# Tuning a minibinder against a lithostathine-1-beta-like protein

The surface covered by the binder centered on one helix of the target, a lithostathine-1-beta-like protein from Syngnathinae. That helix was hydrophobic at one end and rich in glutamate at the other, with a short strand and acidic loops nearby. All structures and outcomes here were computed, so they remain predictions that no experiment has checked.

Target sequence: MSVRLIVCLFIAVRKCKMAFTLRSFLLLCAIYGLFTNVSSDHKTQVKDNNCPKGWTRLDCHCYIYQPDARMLADAESVCNILGGNVVSIHSSLENAFVLELFEEGRDEDDSALWIGLHDTFNENEFLWLDGSDVDFTAFDEDSGEPDDSTSGCVSLAQDDGEWDTDPCSTDYPFICITEVLTHSH

Starting binder, 63 residues: MSKPKFSEEEKAQLKELRKDIMDFAGENAGKKLSDEELAELKAKQELKKEVHKQFVANNRAKQ

The two are predicted to dock like this:
Amino acid sequence: MSVRLIVCLFIAVRKCKMAFTLRSFLLLCAIYGLFTNVSSDHKTQVKDNNCPKGWTRLDCHCYIYQPDARMLADAESVCNILGGNVVSIHSSLENAFVLELFEEGRDEDDSALWIGLHDTFNENEFLWLDGSDVDFTAFDEDSGEPDDSTSGCVSLAQDDGEWDTDPCSTDYPFICITEVLTHSH
Amino acid sequence: MSKPKFSEEEKAQLKELRKDIMDFAGENAGKKLSDEELAELKAKQELKKEVHKQFVANNRAKQ
Repeated sequence: MSVRLIVCLFIAVRKCKMAFTLRSFLLLCAIYGLFTNVSSDHKTQVKDNNCPKGWTRLDCHCYIYQPDARMLADAESVCNILGGNVVSIHSSLENAFVLELFEEGRDEDDSALWIGLHDTFNENEFLWLDGSDVDFTAFDEDSGEPDDSTSGCVSLAQDDGEWDTDPCSTDYPFICITEVLTHSH
Repeated sequence: MSKPKFSEEEKAQLKELRKDIMDFAGENAGKKLSDEELAELKAKQELKKEVHKQFVANNRAKQ
């Protein structure tokens, strides 16, 4: 009896780190408490109402394009004011999504986008500004990236979405990332 | 500023190709893609890249 209640609670909190609602929690527990063999069956028929207006959702994150080109440090300050960080990227799918979001918003003169990867603290130790794990990279291997003694910041190229190291003082447009539904009011 | 002057039809086609990639990302979000799904993603990206390149070349030939 208690084991089934524990499993219900465990399943209910395993979706995105979104704010749970008491309604959603009670619904999942009610289904489980009726001796049904239930996988998480909450159908998300509700659309992407978990991102702020003007932000675009992918999975558990929200993204917004910032067209005003800035150096990376200033771009991060803008994203922090908006409640997020300069974008981190963790898969080929996310990289493709970020590229298309850039393409949608850019002027044709904008050839690259800041992403939140840098090695400015320790050379060749790349870190995401949002503190997430570096578990995916898309450096342009044909050009020998990453390898530039004068650069410590990473950009995403408009034409193919591959990553290059660039001087951190360069002005590029950028994308901010935050988590879905980090505020439950 | 030497921006290409795409026709409204060309702009619409590029927008549809972008939407196709964005829809694919949304449908497959949160999972590890199979080799077939990765190949499909790459094919969509390459198609959009080639169409854009062709439109740039067409507009350059008009000038």

A script chose the substitutions. Each mutant was built from and compared with the incumbent, the best design up to that point. Substituted residues always belong to the binder, and their contact partners to the target.

## 1. Positions 22, 28 and 52

The first mutant combined M22→F, N28→H and H52→R. M22, in the binder's first helix, lay against target F97 and E100. N28 grazed target L93, and H52, in the second helix, grazed target R106.

Predicted affinity fell sharply. F22 and H28 kept the old contacts, while R52 put a positive charge near R106. Repulsion may have contributed, but its effect was not isolated.

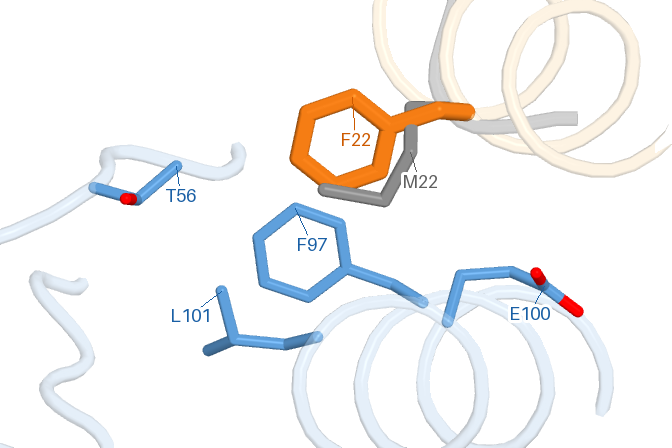
M22→F near target T56, F97, E100 and L101, with the old side chain gray, the new one orange and target residues blue. These views use one predicted model apiece and draw its polar contacts as dashes; the description keeps to bonds found in a majority of the models.

## 2. Positions 3, 24, 29 and 30

Next came K3→R, F24→L, A29→L and G30→Y. K3 formed a salt bridge with target D107, and F24 rested on L93. In the loop after the first helix, A29 met target L58 and D59, and G30 brushed D59.

The set was predicted to be severely damaging, and no reliable binding pose emerged. Enlarging two small loop residues may have crowded the target's surface.

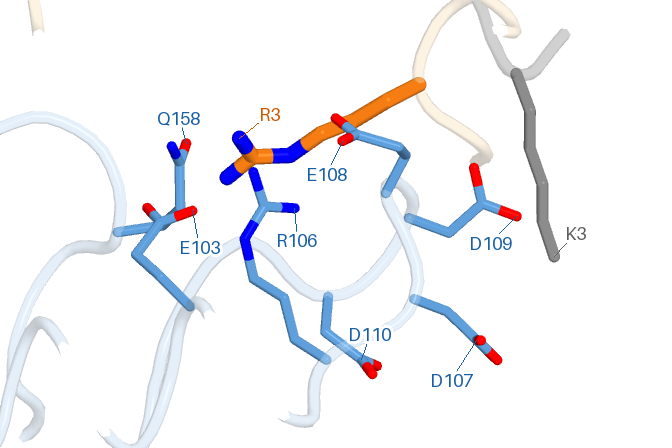
K3→R overlaid on the incumbent's pose, near target E103 and R106 through D110.

## 3. Positions 1, 21 and 30

This mutant carried M1→Y, I21→P and G30→P. I21 leaned on target E100, while M1 and G30 only skimmed D109 and D59, respectively.

It was predicted to bind far more weakly and could not be placed with confidence. Proline lacks the backbone NH that a helix needs for hydrogen bonding, so P21 plausibly distorted the first helix.

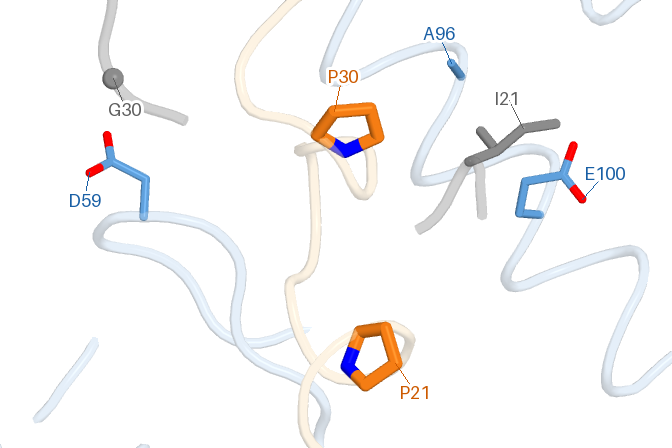
G30→P and I21→P overlaid on the incumbent's pose, with target D59, A96 and E100.

## 4. Positions 1, 4 and 21

M1→H and P4→H altered the binder's N-terminal tail, which lightly touched target D109 and E108. I21→W replaced the isoleucine against target E100.

Together they were predicted to be strongly deleterious, leaving the pose uncertain. Tryptophan may have been too large for the space beside the target helix.

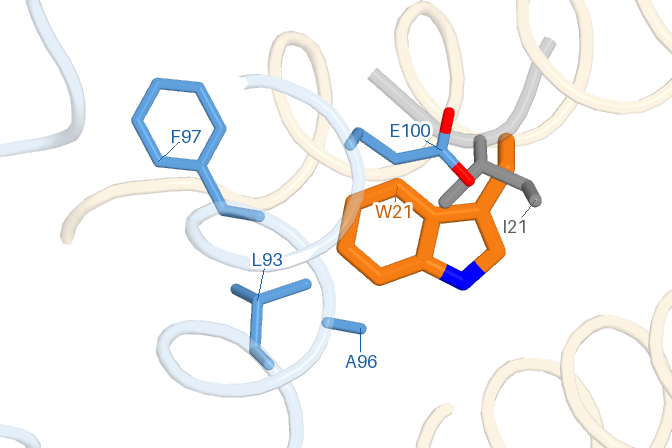
I21→W with target L93, A96, F97 and E100.

## 5. Positions 3, 33, 38 and 41

K3→R was paired with L33→R, L38→H and L41→R. K3 bridged to target D107. L33 touched target L93, L38 grazed S92, and L41 covered S92, L93 and A96.

Predicted affinity dropped steeply, with no dependable pose. Burying charged arginines against this largely nonpolar patch would probably be costly, since they would shed water without gaining a partner.

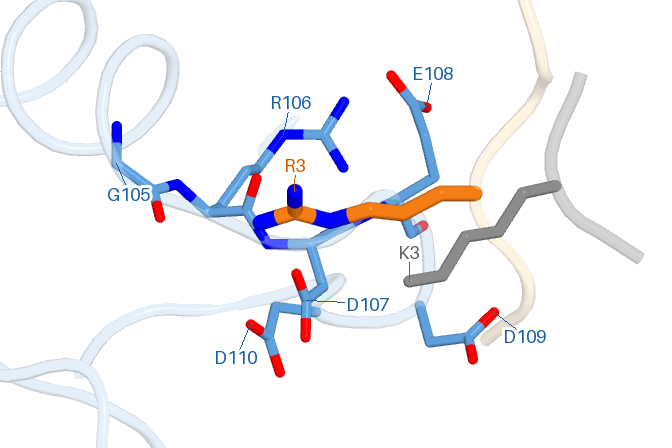
K3→R overlaid on the incumbent's pose, beside target G105 through D110.

## 6. Positions 22 and 52

M22→F and H52→R returned as a pair. M22 contacted target F97 and E100, and H52 lay at the edge of R106.

The pair was predicted to be highly deleterious. F22 additionally reached target L101, and R52 formed a salt bridge with E108, but R52 also sat near the like-charged R106, and binder R18 lost its packing against E100. Those costs may have outweighed the new contacts. The first mutant's decline evidently did not require N28→H.

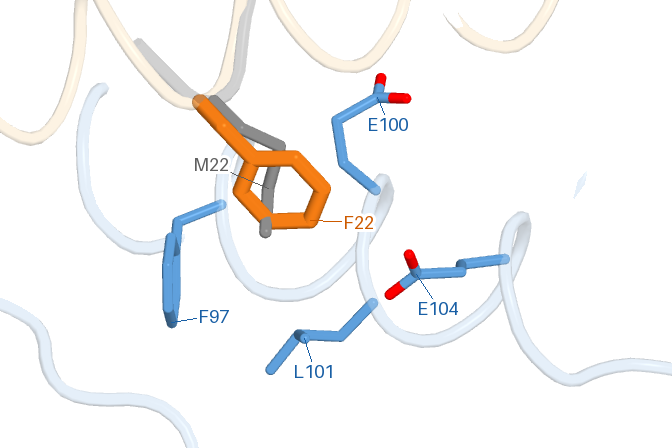
M22→F with target F97, E100, L101 and E104.

## 7. Positions 1 and 22

M1→Q changed a residue that just reached target D109, and M22→K changed the one on F97 and E100.

Much weaker binding was predicted. Q1 made no lasting contact. K22 stayed on target E100 and gained a salt bridge with E104, but left F97. An exposed ion pair probably compensated poorly for the lost hydrophobic contact.

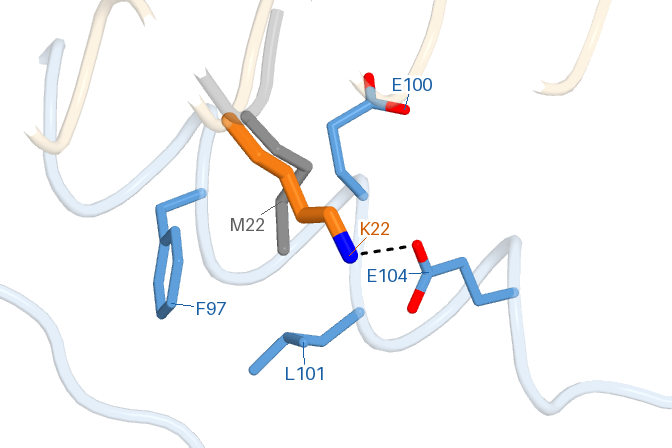
M22→K with target F97, E100, L101 and E104.

## 8. Positions 7, 52, 53 and 58

The substitutions were S7→T, H52→R, K53→H and N58→E. Only H52 had touched the target, and then only marginally, at R106.

The combination was predicted to be beneficial and became the incumbent. H53 hydrogen-bonded to target D159, and binder K3 settled against E108, while T7 and E58 made no steady contact. The hydrogen bond may have helped, although no substitution was isolated. R52 still lay near target R106, so that proximity did not rule out a gain.

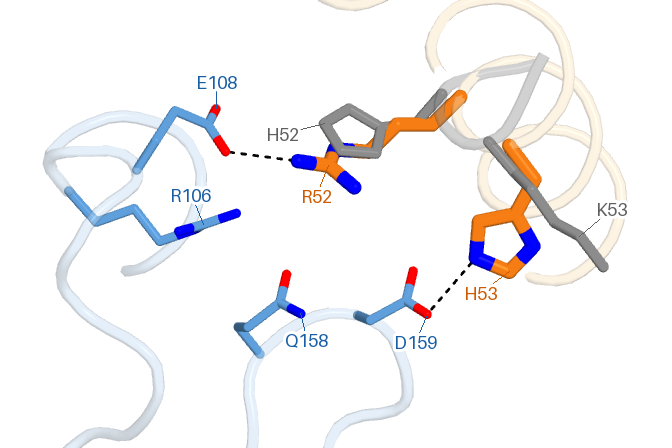
H52→R and K53→H with target R106, E108, Q158 and D159.

## 9. Positions 4, 5 and 53

This mutant introduced P4→I, K5→I and H53→R. P4 lay on target E108, K5 had no regular partner, and H53 was hydrogen-bonded to D159.

The changes were predicted to be neutral, and the incumbent stayed. None of the new residues held a contact, and binder K3 stopped packing against E108. These peripheral interactions, including the hydrogen bond, therefore seemed dispensable here.

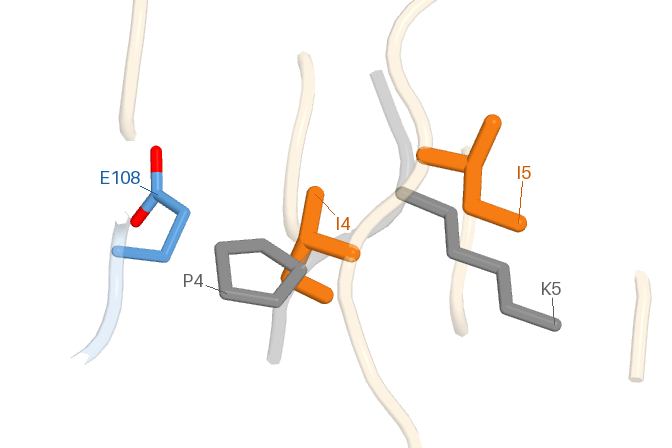
P4→I and K5→I with target E108.

## 10. Positions 3 and 18

K3→L and R18→K altered two basic residues. K3 now touched target E108 and bridged to D109. R18, in the first helix, spanned target E100, E103 and E104, forming a salt bridge with E100.

Predicted affinity plunged, and the pose became unreliable. Lysine kept the charge at position 18 but may not have replaced arginine's broad, multiply hydrogen-bonding head. The lost charge at position 3 could also have mattered.

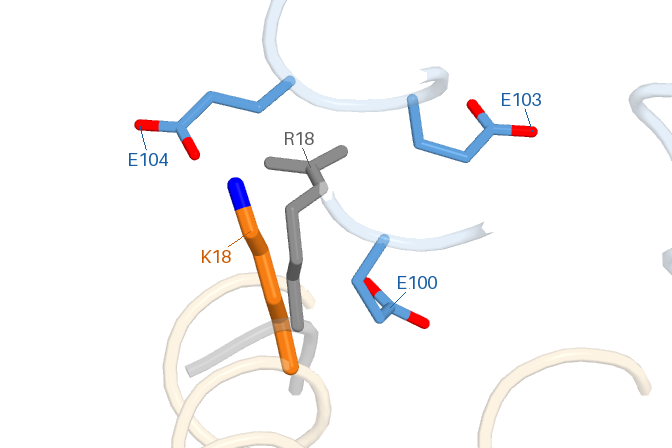
R18→K with target E100, E103 and E104.

## 11. Positions 22 and 26

M22→F and G26→Y lay one helical turn apart. M22 by now touched target F97, E100 and L101, while G26 scarcely reached L58.

This mutant was predicted to bind more tightly and took over as incumbent. F22 extended to target E104, and Y26 lay against L58 and F97, although binder L41 lost contact with S92. Tyrosine likely filled space that glycine had left empty. F22 had appeared in two much weaker mutants, so the gain may have come from Y26 or depended on the changed background.

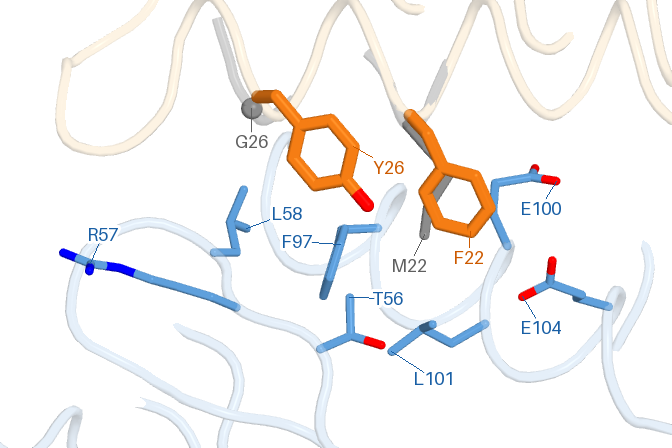
M22→F and G26→Y with target T56, R57, L58, F97, E100, L101 and E104.

## 12. Positions 18, 24, 33 and 41

R18→S replaced the arginine spanning target E100, E103 and E104. It came with F24→Y, L33→M and L41→V, at three positions touching target L93, with L41 also on A96.

The mutant was predicted to be heavily deleterious and lacked a credible pose. Serine could not supply arginine's salt bridge, and the other changes may have loosened the fit around L93.

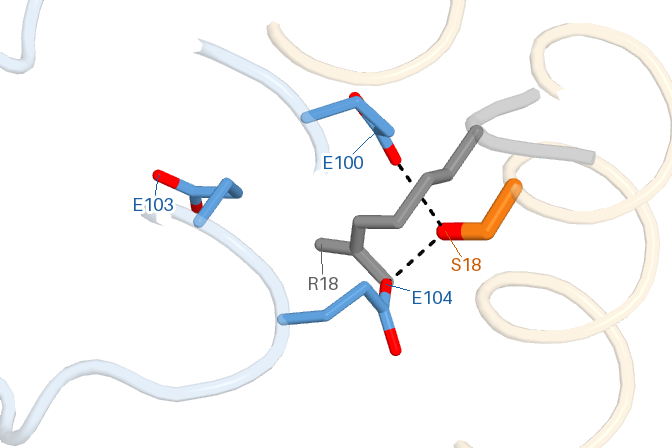
R18→S with target E100, E103 and E104.

## 13. Positions 25 and 48

A25→G and K48→E changed one residue in each helix. A25 nestled against target L93 and F97, and K48 formed a salt bridge with E100.

A large fall in affinity was predicted, with no convincing placement. Glutamate would turn attraction to E100 into repulsion, while glycine would remove a packing methyl group and could destabilize the helix. Either might have been enough.

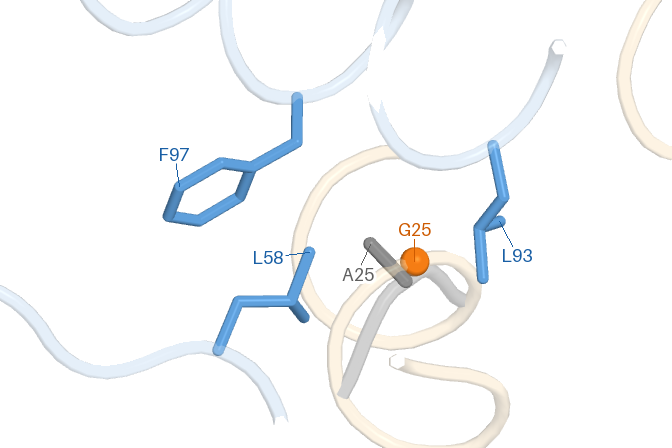
A25→G overlaid on the incumbent's pose, with target L58, L93 and F97.

## 14. Positions 21, 33 and 41

Here the substitutions were I21→E, L33→K and L41→F. I21 sat against target E100, L33 against L93, and L41 against L93 and A96.

They were predicted to be very damaging, and the binding mode was unresolved. E21 would face another carboxylate, K33 would bring charge to a hydrophobic patch, and F41 might crowd it.

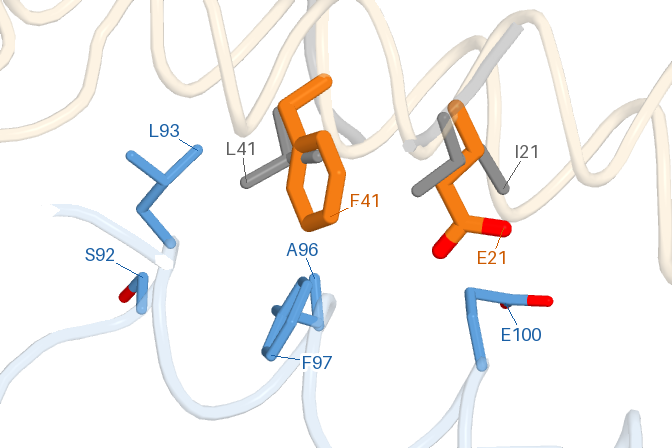
L41→F and I21→E overlaid on the incumbent's pose, with target S92, L93, A96, F97 and E100.

## 15. Positions 18, 29 and 30

R18→N was joined by A29→H and G30→K. R18 engaged target E100, E103 and E104, A29 lay on L58 and D59, and G30 skimmed D59.

Predicted binding weakened greatly, without a trustworthy pose. Asparagine lacked arginine's reach and charge, and the larger loop residues may not have fitted.

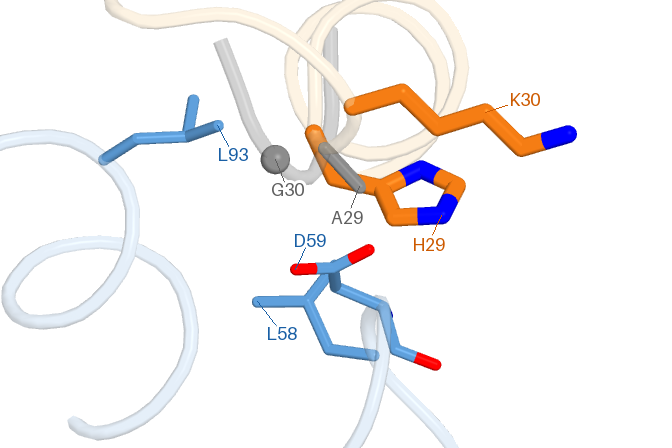
A29→H and G30→K overlaid on the incumbent's pose, with target L58, D59 and L93.

## 16. Positions 22, 28 and 41

This mutant combined F22→V, N28→F and L41→V. F22 covered target F97, E100, L101 and E104. N28 brushed target L93, and L41 met L93 and A96.

Predicted affinity was far lower, and the complex was poorly defined. Valine is shorter and less helix-friendly than either residue it replaced, so it may have left gaps at both sites.

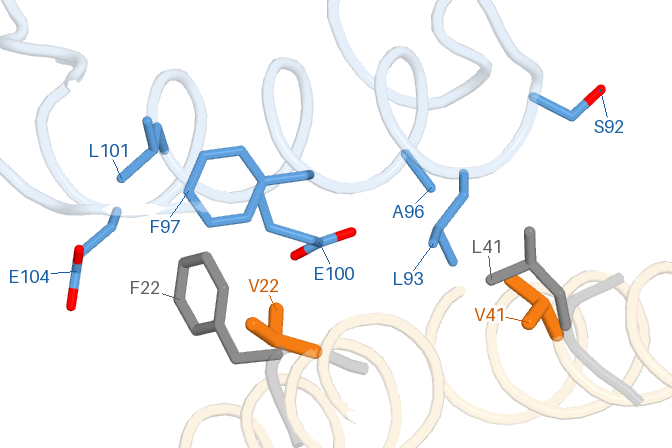
F22→V and L41→V with target S92, L93, A96, F97, E100, L101 and E104.

## 17. Positions 3, 29 and 53

K3→I, A29→L and H53→N were tested together. K3 contacted target E108 and D109, A29 lay on L58 and D59, and H53 bonded to D159.

The trio was predicted to be strongly deleterious, with no secure pose. Replacing H53 had been tolerated in mutant 9, which suggested that the lost lysine or the extra bulk at position 29 mattered more.

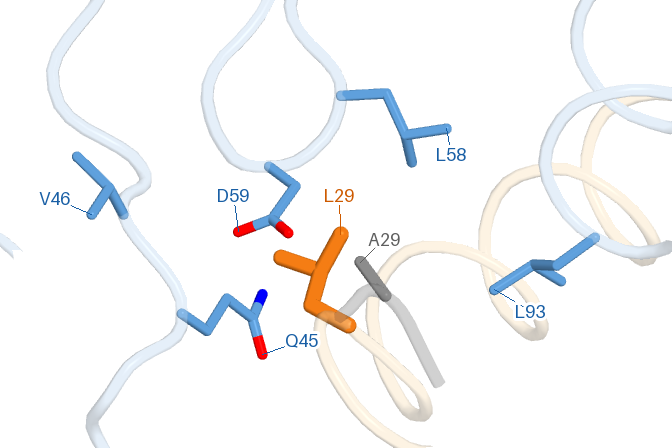
A29→L with target Q45, V46, L58, D59 and L93.

## 18. Positions 2, 4 and 32

S2→A, P4→I and K32→E changed loop residues, none of which steadily touched the target in the incumbent.

The set was predicted to be advantageous and was kept. I4 just grazed target E108, while A2 and E32 made no lasting contact. The contacts did not explain this gain.

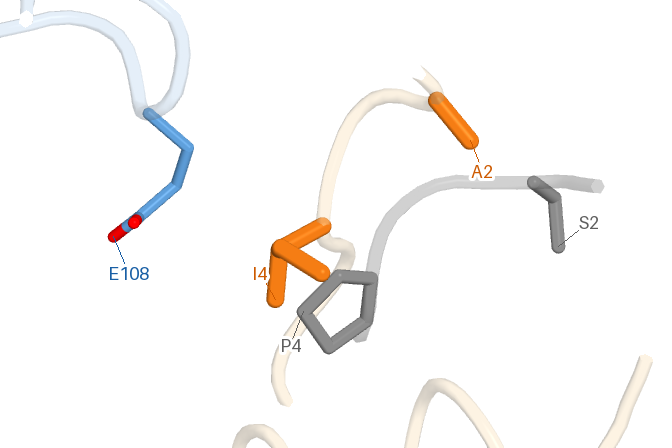
P4→I and S2→A with target E108.

## What this target wants from a binder

Mutant 18 was the best design overall, predicted to bind far more tightly than the start through a confidently modelled interface. It carried S2→A, P4→I, S7→T, M22→F, G26→Y, K32→E, H52→R, K53→H and N58→E.

Final binder: MAKIKFTEEEKAQLKELRKDIFDFAYENAGKELSDEELAELKAKQELKKEVRHQFVAENRAKQ

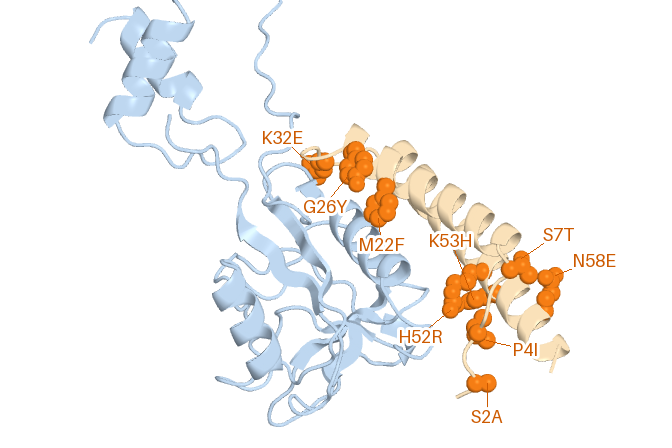
The whole final complex, with the target pale blue, the binder pale orange and side chains that differ from the start as orange spheres.

Because substitutions came in groups, the lessons for single positions are inferences. The predictions favored hydrophobic cover for the target's nonpolar patch: binder F24, L33 and L41 around target L93, and the aromatic pair F22 and Y26 on target F97, reaching L101 and L58 respectively. Small residues suited the close approaches at binder A25, A29 and G30.

At the acidic end, the predictions favored binder R18 and K48 forming salt bridges with target E100, and I21 packed alongside. Binder R52 and H53 reached target E108 and D159, but their benefit was less certain. Every mutant replacing binder K3 fared much worse, although it held no steady contact in the final design.

The models argued against proline in the first helix, charge on the hydrophobic patch, acidic residues facing target E100, added bulk at binder positions 21, 29 and 30, and any of the tested replacements for R18.